# A nanobody against a surface-adhesin protein E-like domain

A phenylalanine stood out from one strand of our target, with glutamates in the loop just beyond it. The target was a surface-adhesin protein E-like domain-containing protein from unclassified Betaproteobacteria, and the binder was a nanobody. Every structure here was computed, and every verdict on binding came from a prediction rather than an experiment.

Target sequence: MKLIYFCCLLVFYSKAFAEWRQITKDDEKIYFVESNFIVPHLNDRRMAKELHELRNISEDGVTSLRIRSEFNCKMKETRILAMDKVAGEMGVGKIISFQEEPSEWESINNDKSRNEVLNFVCSK

Starting nanobody: EVQLVESGGGLVQTGDSLRLSCAASGSTIGISSMAWFRQAPGKQRELVARVRRDGSTDYADFAKVRFTISRDTAKQTVYLQMSSLRPEDTAVYYCAVQRRGTTYWGQGTQVTVSS

Predicted starting complex, target first:
Amino acid sequence: MKLIYFCCLLVFYSKAFAEWRQITKDDEKIYFVESNFIVPHLNDRRMAKELHELRNISEDGVTSLRIRSEFNCKMKETRILAMDKVAGEMGVGKIISFQEEPSEWESINNDKSRNEVLNFVCSK
Amino acid sequence: EVQLVESGGGLVQTGDSLRLSCAASGSTIGISSMAWFRQAPGKQRELVARVRRDGSTDYADFAKVRFTISRDTAKQTVYLQMSSLRPEDTAVYYCAVQRRGTTYWGQGTQVTVSS
């Protein structure tokens, strides 16, 4: 069956355990969310895993960011719960530094890309 | 604030084992993660392993089989047990701890693995 072969090839090729869905991009970044692991939280909040692919390598060698985020869908705010700075594409590679302390809540005013990510996360 | 005392580095031969230790002192309440990084000459610094307050661990791919991180919470000490050492493990190994949004780095300890 051709469909069976196609599915098997996709599993081997894509490493389907972490499915990053591209949400948007701008001049600096391509924004992804791991759509199968958006976790509802009290007071219309969501926890999500984000991936930012940097379009240009940073001065310290970072090419991607793996981020655990929380979104307040009611207030349209976000905060970072944890972040890994990675030397490698699509969050695969050496972790150069990390932050595991939650940041303060930030409003997503006037940031088109972050609003598209919030709208996607909060639609779930 | 946080003081870090590293020990256990040195010159060893391929196949040997080493145990690195890093003790945190001073303002240790609020330490969330303890980690080992390494940096070889001309290479980017890289995470070797980390252990979180809840005991969960994360390892670089090269370390998953040969290295074990552990934490003694009472002593606020992090260990790195390295086995089956190879010349490519030669690097300065840095202890890092995170406390209340700040990362503290040790001065590093040299590990050199000869053929």

Numbering runs sequentially along each chain, not by an antibody scheme. That phenylalanine was the target's Phe98, and the binder's Ala35, Phe37, Leu47 and Arg50 gathered around it. Each trial mutated the parent sequence, the best binder so far, and was compared with it.

## Trial 1: Ser33→His + Gln98→Tyr

In the binder's CDR1, Ser33 only grazed the target's Phe98 and Glu100. In CDR3, Gln98 hydrogen-bonded to their backbone and lay against the target's Gln99. Computed binding went down sharply, with no reliable pose. The rings may have crowded the site, though neither was tested alone.

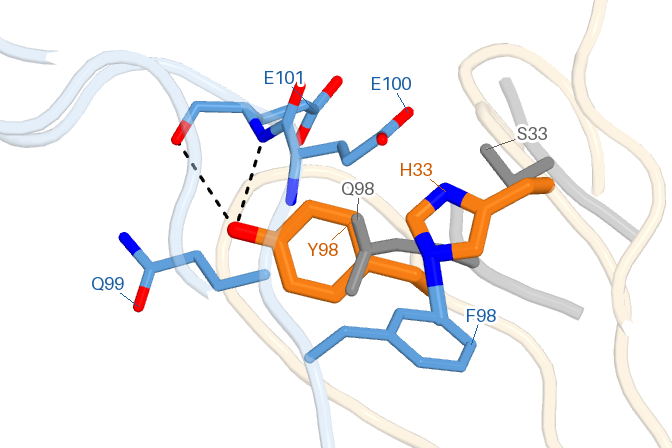
Gln98→Tyr and Ser33→His by target Phe98, Gln99, Glu100 and Glu101, with old side chains gray, new ones orange and target residues blue. In every panel, a dashed line is a polar contact in that particular model; some don't hold up in repeat predictions, and the text doesn't count them.

## Trial 2: Arg52→Asn

Arg52, in CDR2, rested on the target's Glu100 and formed a salt bridge with it. The variant scored far below the parent and could not be placed with confidence. Asparagine, short and neutral, probably could not replace that charge pairing.

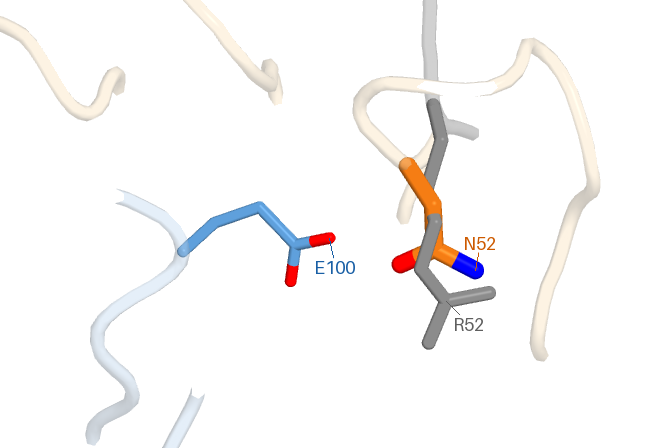
Arg52→Asn beside target Glu100.

## Trial 3: Arg52→Asn + Arg100→Lys

The same mutation at the salt bridge was paired with one at CDR3's Arg100, whose backbone hydrogen-bonded to the target's Glu101. The modelled interface deteriorated badly, leaving no trustworthy arrangement. Asn52 alone had done as much, so we learned little about the lysine.

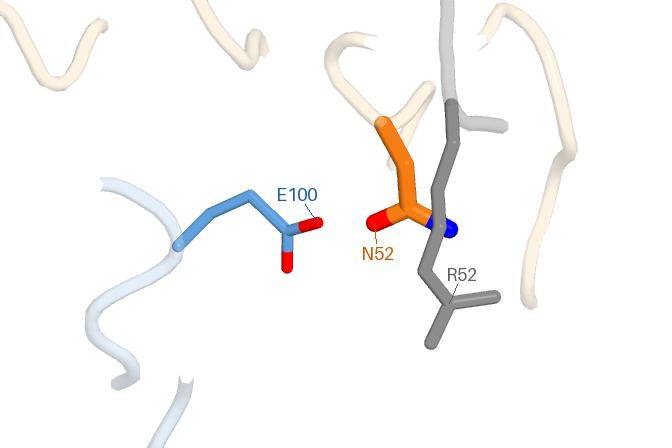
Arg52→Asn with target Glu100.

## Trial 4: Arg50→Asp + Arg99→Gln

CDR2's Arg50 formed salt bridges with the target's Asp84 and Glu100 and leaned on Phe98, although it also sat near the target's like-charged Arg66. CDR3's Arg99 just brushed the target's Glu101. Computed binding fell steeply, and no dependable pose emerged. An aspartate facing acidic residues was the likelier culprit, but the pair did not prove it.

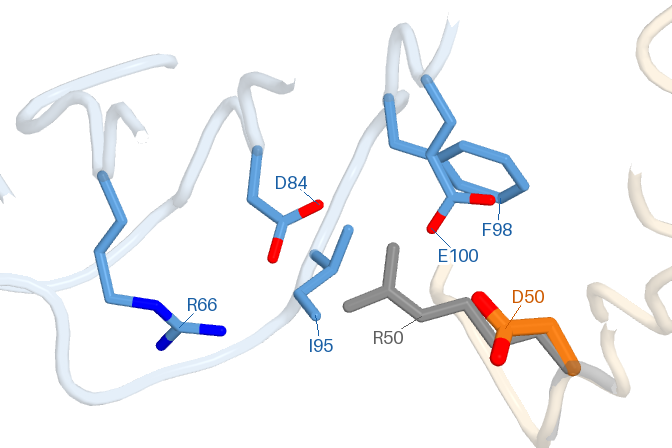
Arg50→Asp, laid onto the parent's pose, with target Arg66, Asp84, Ile95, Phe98 and Glu100.

## Trial 5: Ser33→Val + Gln98→Asn

We returned to the binder's Ser33, scarcely in contact, and Gln98, bonded to the backbone of the target's Phe98 and Glu100. The modelled interface improved, and this became the parent sequence.

Val33 now packed against the target's Phe98. Asn98 lay against Phe98 and Gln99, hydrogen-bonding to Gln99 and the Glu100 backbone. A small hydrophobic group plausibly suited the ring, and a shorter amide the strand, but the credit could not be divided.

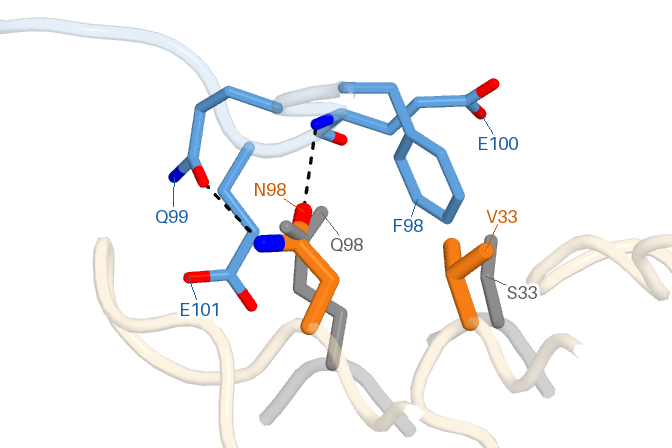
Gln98→Asn and Ser33→Val by target Phe98, Gln99, Glu100 and Glu101.

## Trial 6: Asn98→His

The binder's new Asn98 was bonded to the target's Gln99 and the Glu100 backbone. With histidine there, computed binding went down. The ring kept the backbone bond and added packing on Glu100, but lost the bond to Gln99. Extra bulk apparently did not make up for a poorer polar fit.

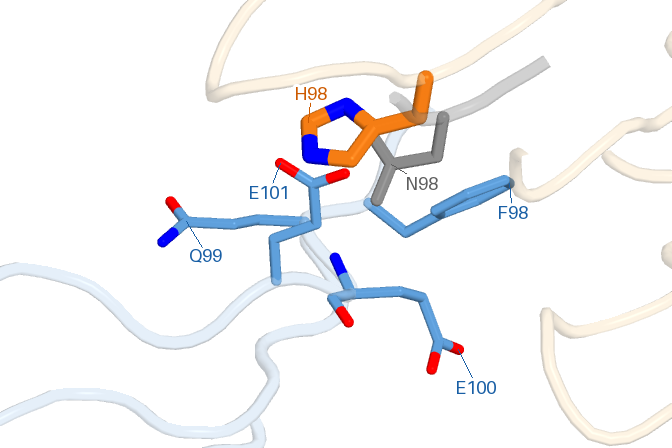
Asn98→His by target Phe98, Gln99, Glu100 and Glu101.

## Trial 7: Arg52→Tyr + Gly101→Leu

Arg52 paired with the target's Glu100, while the backbone of CDR3's Gly101 bonded to the target's Glu101. This design scored far below the parent, without a credible pose. Losing the salt bridge could have been enough, so the leucine's effect stayed unknown.

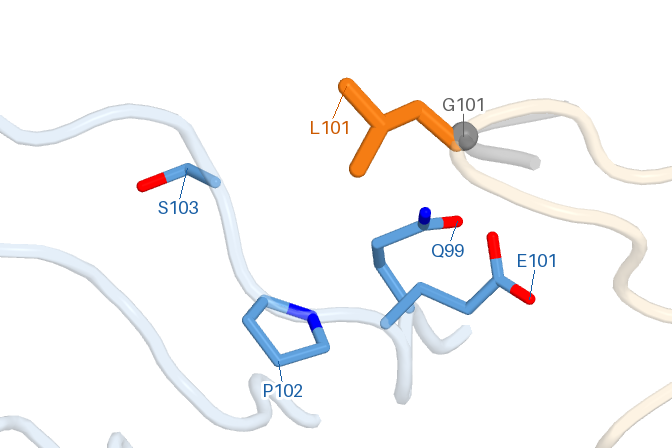
Gly101→Leu, laid onto the parent's pose, with target Gln99, Glu101, Pro102 and Ser103.

## Trial 8: Val33→Lys

The binder's Val33 sat against the target's Phe98. Computed binding dropped heavily, and the complex had no convincing pose. Despite the glutamates nearby, this spot seemed to need a compact side chain more than a long, positive one.

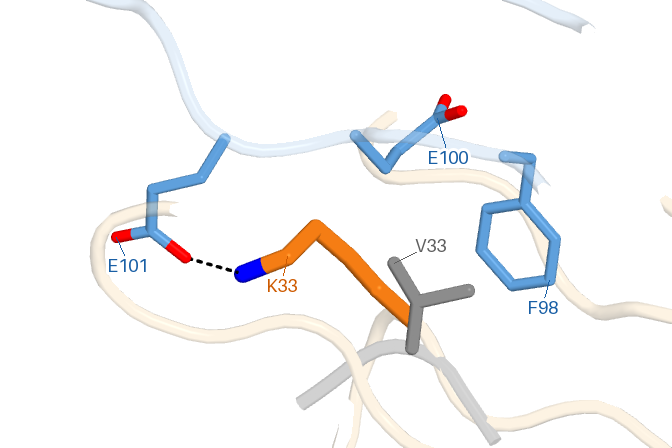
Val33→Lys by target Phe98, Glu100 and Glu101.

## Trial 9: Ala35→Gly + Asn98→Ser

Both binder residues touched the target's Phe98, and Asn98 also bonded to Gln99 and the Glu100 backbone. The variant scored about level with the parent, which was kept. Gly35 hardly reached the ring, and Ser98 lost the Gln99 bond but retained the backbone one. The binder's Trp105 gained contact with the target's Ser97, perhaps compensating.

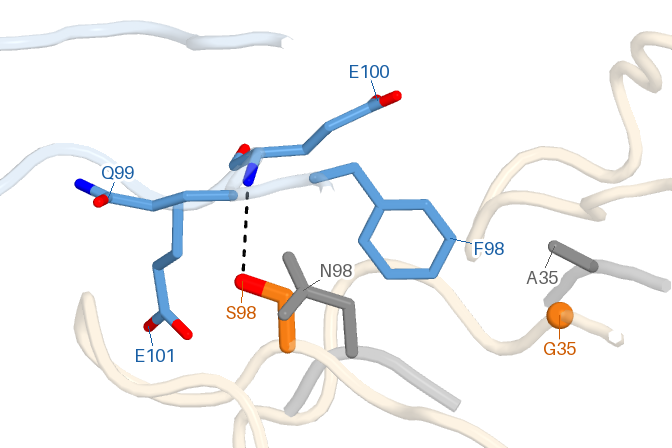
Asn98→Ser and Ala35→Gly by target Phe98, Gln99, Glu100 and Glu101.

## Trial 10: Arg50→Ser

This time Arg50, which bridged the target's Asp84 and Glu100 and covered Phe98, changed alone. The modelled interface deteriorated severely, and no pose could be trusted. Even a neutral replacement was costly, suggesting that the arginine's charge and reach outweighed any repulsion from the target's Arg66.

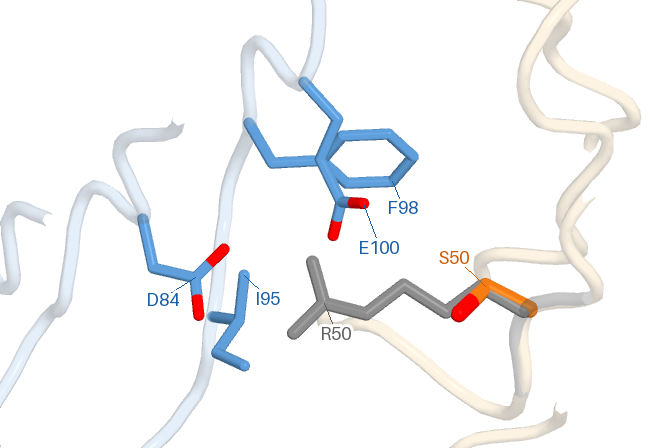
Arg50→Ser, laid onto the parent's pose, with target Asp84, Ile95, Phe98 and Glu100.

## Trial 11: Gly101→Asn

The binder's Gly101 met the target's Glu101 through a backbone hydrogen bond. Computed binding went up, and the mutation was carried forward. The backbone of Asn101 now bonded to the target's Gln99 as well, and the binder's Arg50 settled against Glu100. Replacing a flexible glycine may have steadied CDR3 in a useful shape.

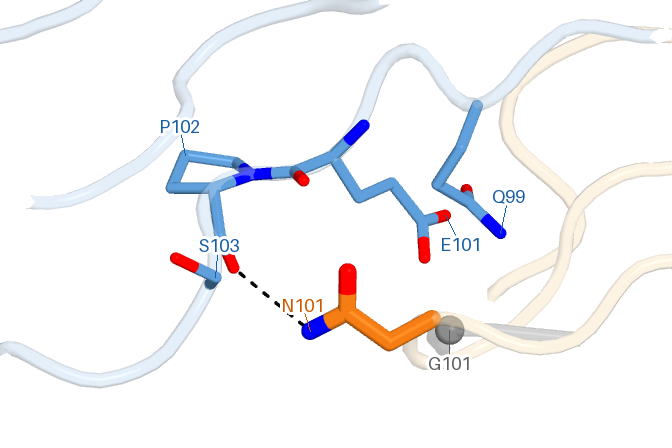
Gly101→Asn by target Gln99, Glu101, Pro102 and Ser103.

## Trial 12: Val33→Tyr + Asn101→Asp

In this parent, Val33 packed on the target's Phe98 and Glu100, and the Asn101 backbone bonded to Gln99 and Glu101. The variant fell far below it in predicted binding, with no reliable placement. Tyrosine might have been too large, or aspartate repelled by the acidic loop, or both.

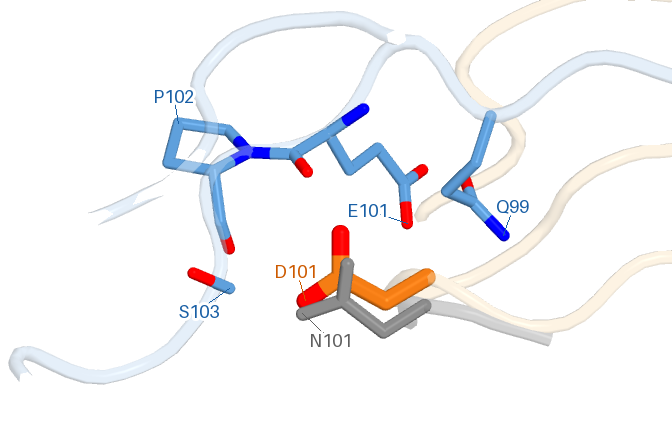
Asn101→Asp, laid onto the parent's pose, with target Gln99, Glu101, Pro102 and Ser103.

## Trial 13: Asn98→Arg + Arg100→Ser

The binder's Asn98 now bonded to the backbone of the target's Phe98 and Glu100, and Arg100 used its own backbone to hold Glu101. Computed binding went down by a wide margin.

Arg98 made a salt bridge with Glu101 but gave up the backbone bonds, and Ser100 barely reached the target. The binder's Asn101 also lost its bond to Gln99. A new charge pair seemed a poor exchange for that network.

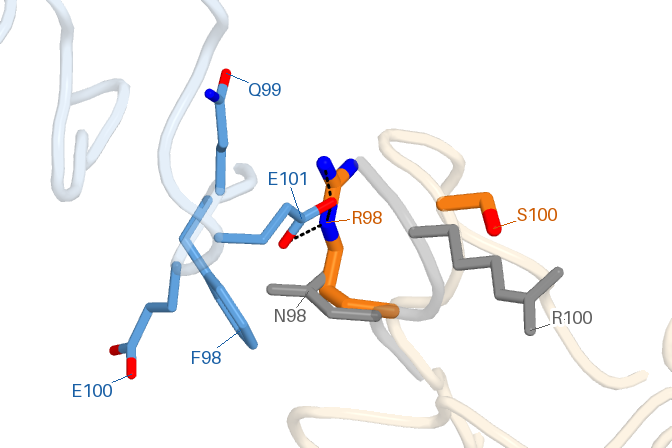
Asn98→Arg and Arg100→Ser by target Phe98, Gln99, Glu100 and Glu101.

## Trial 14: Asn98→Ser + Asn101→Gly

The binder's Asn98 bonded to the backbone of the target's Phe98 and Glu100, and Asn101 to Gln99 and Glu101. The modelled interface deteriorated greatly.

Ser98 kept its bond to Glu100 and Gly101 its bond to Glu101, but the others vanished, as did the hold of the binder's Ser32 on Glu101. Framework gains, including a salt bridge from Glu46 to the target's Lys94, apparently could not offset this. Serine had been tolerated alongside Gly35, so its effect may depend on context.

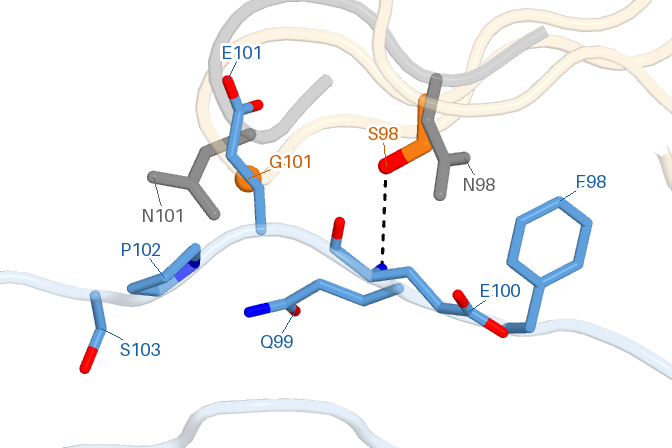
Asn98→Ser and Asn101→Gly by target Phe98, Gln99, Glu100, Glu101, Pro102 and Ser103.

## Trial 15: Thr57→Ala + Asn101→Gln

CDR2's Thr57 had no lasting contact with the target, while the Asn101 backbone bonded to the target's Gln99 and Glu101. This design scored above the parent and replaced it.

Gln101 kept those bonds, packed on Glu101, and reached the backbone of the target's Glu101 and Pro102 with its side chain. The longer amide probably explained the gain, though Ala57, still out of contact, was never tested separately. The improvement came despite the binder's Asp58 now lying near the like-charged Glu100.

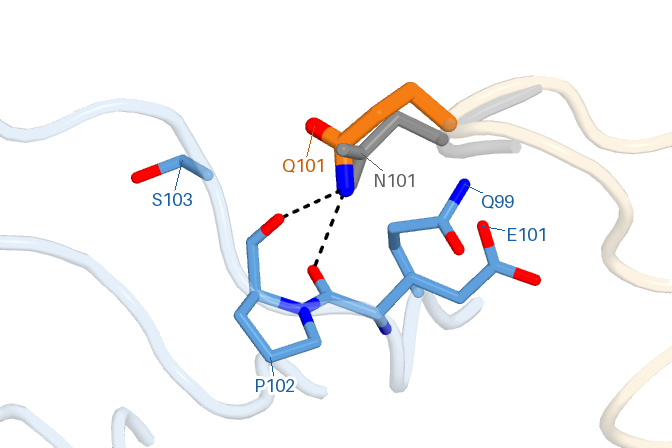
Asn101→Gln by target Gln99, Glu101, Pro102 and Ser103.

## Trial 16: Val33→Ala + Asn98→Gln

The binder's Val33 packed on the target's Phe98 and Glu100, and Asn98 bonded to their backbone. Computed binding declined sharply. Both replacements kept the same partners, so their own contacts did not explain the drop. A subtle shift may have mattered, since the binder's Ser32 and the Gln101 backbone lost their bonds to the target's Glu101.

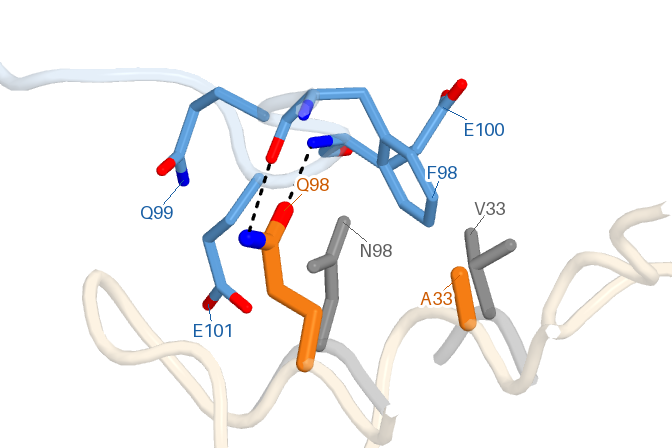
Asn98→Gln and Val33→Ala by target Phe98, Gln99, Glu100 and Glu101.

## The resulting design

The best design came from trial 15 and carried Ser33→Val + Thr57→Ala + Gln98→Asn + Gly101→Gln. It scored far above the starting nanobody, with a confidently predicted interface.

Final nanobody: EVQLVESGGGLVQTGDSLRLSCAASGSTIGISVMAWFRQAPGKQRELVARVRRDGSADYADFAKVRFTISRDTAKQTVYLQMSSLRPEDTAVYYCAVNRRQTTYWGQGTQVTVSS

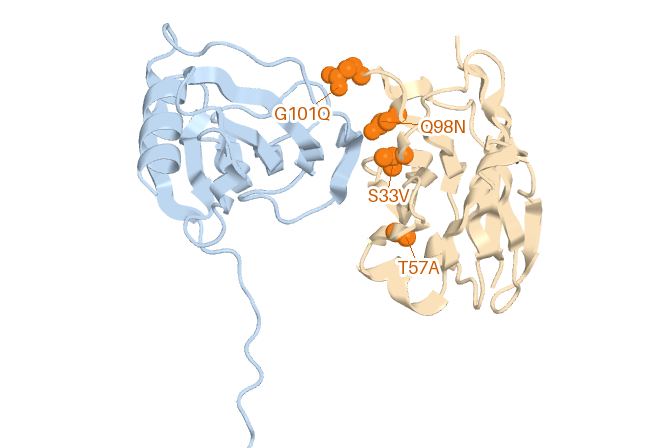
The whole final complex, target pale blue and binder pale orange, with side chains that differ from the start as orange spheres.

## What this target wants

The predictions favored a close fit around the target's Phe98, supplied by the binder's Val33, Ala35, Phe37 and Leu47. Framework residues 44 to 47 also lined the target's strand from Lys94 to Ile96, though these were never varied. The binder's Arg50 and Arg52 answered the target's Glu100, with Arg50 also reaching Asp84, and every design lacking either fared far worse.

In CDR3, the predictions favored neutral amides able to bond with the target's backbone: a short asparagine at binder position 98 and a longer glutamine at 101, with Ser32 and the Arg100 backbone helping to hold the target's Glu101. They disfavored lysine at binder position 33 and histidine at 98. With less certainty, because those mutations came in pairs, they also argued against rings at 33, tyrosine or arginine at 98, and new negative charge facing the acidic loop.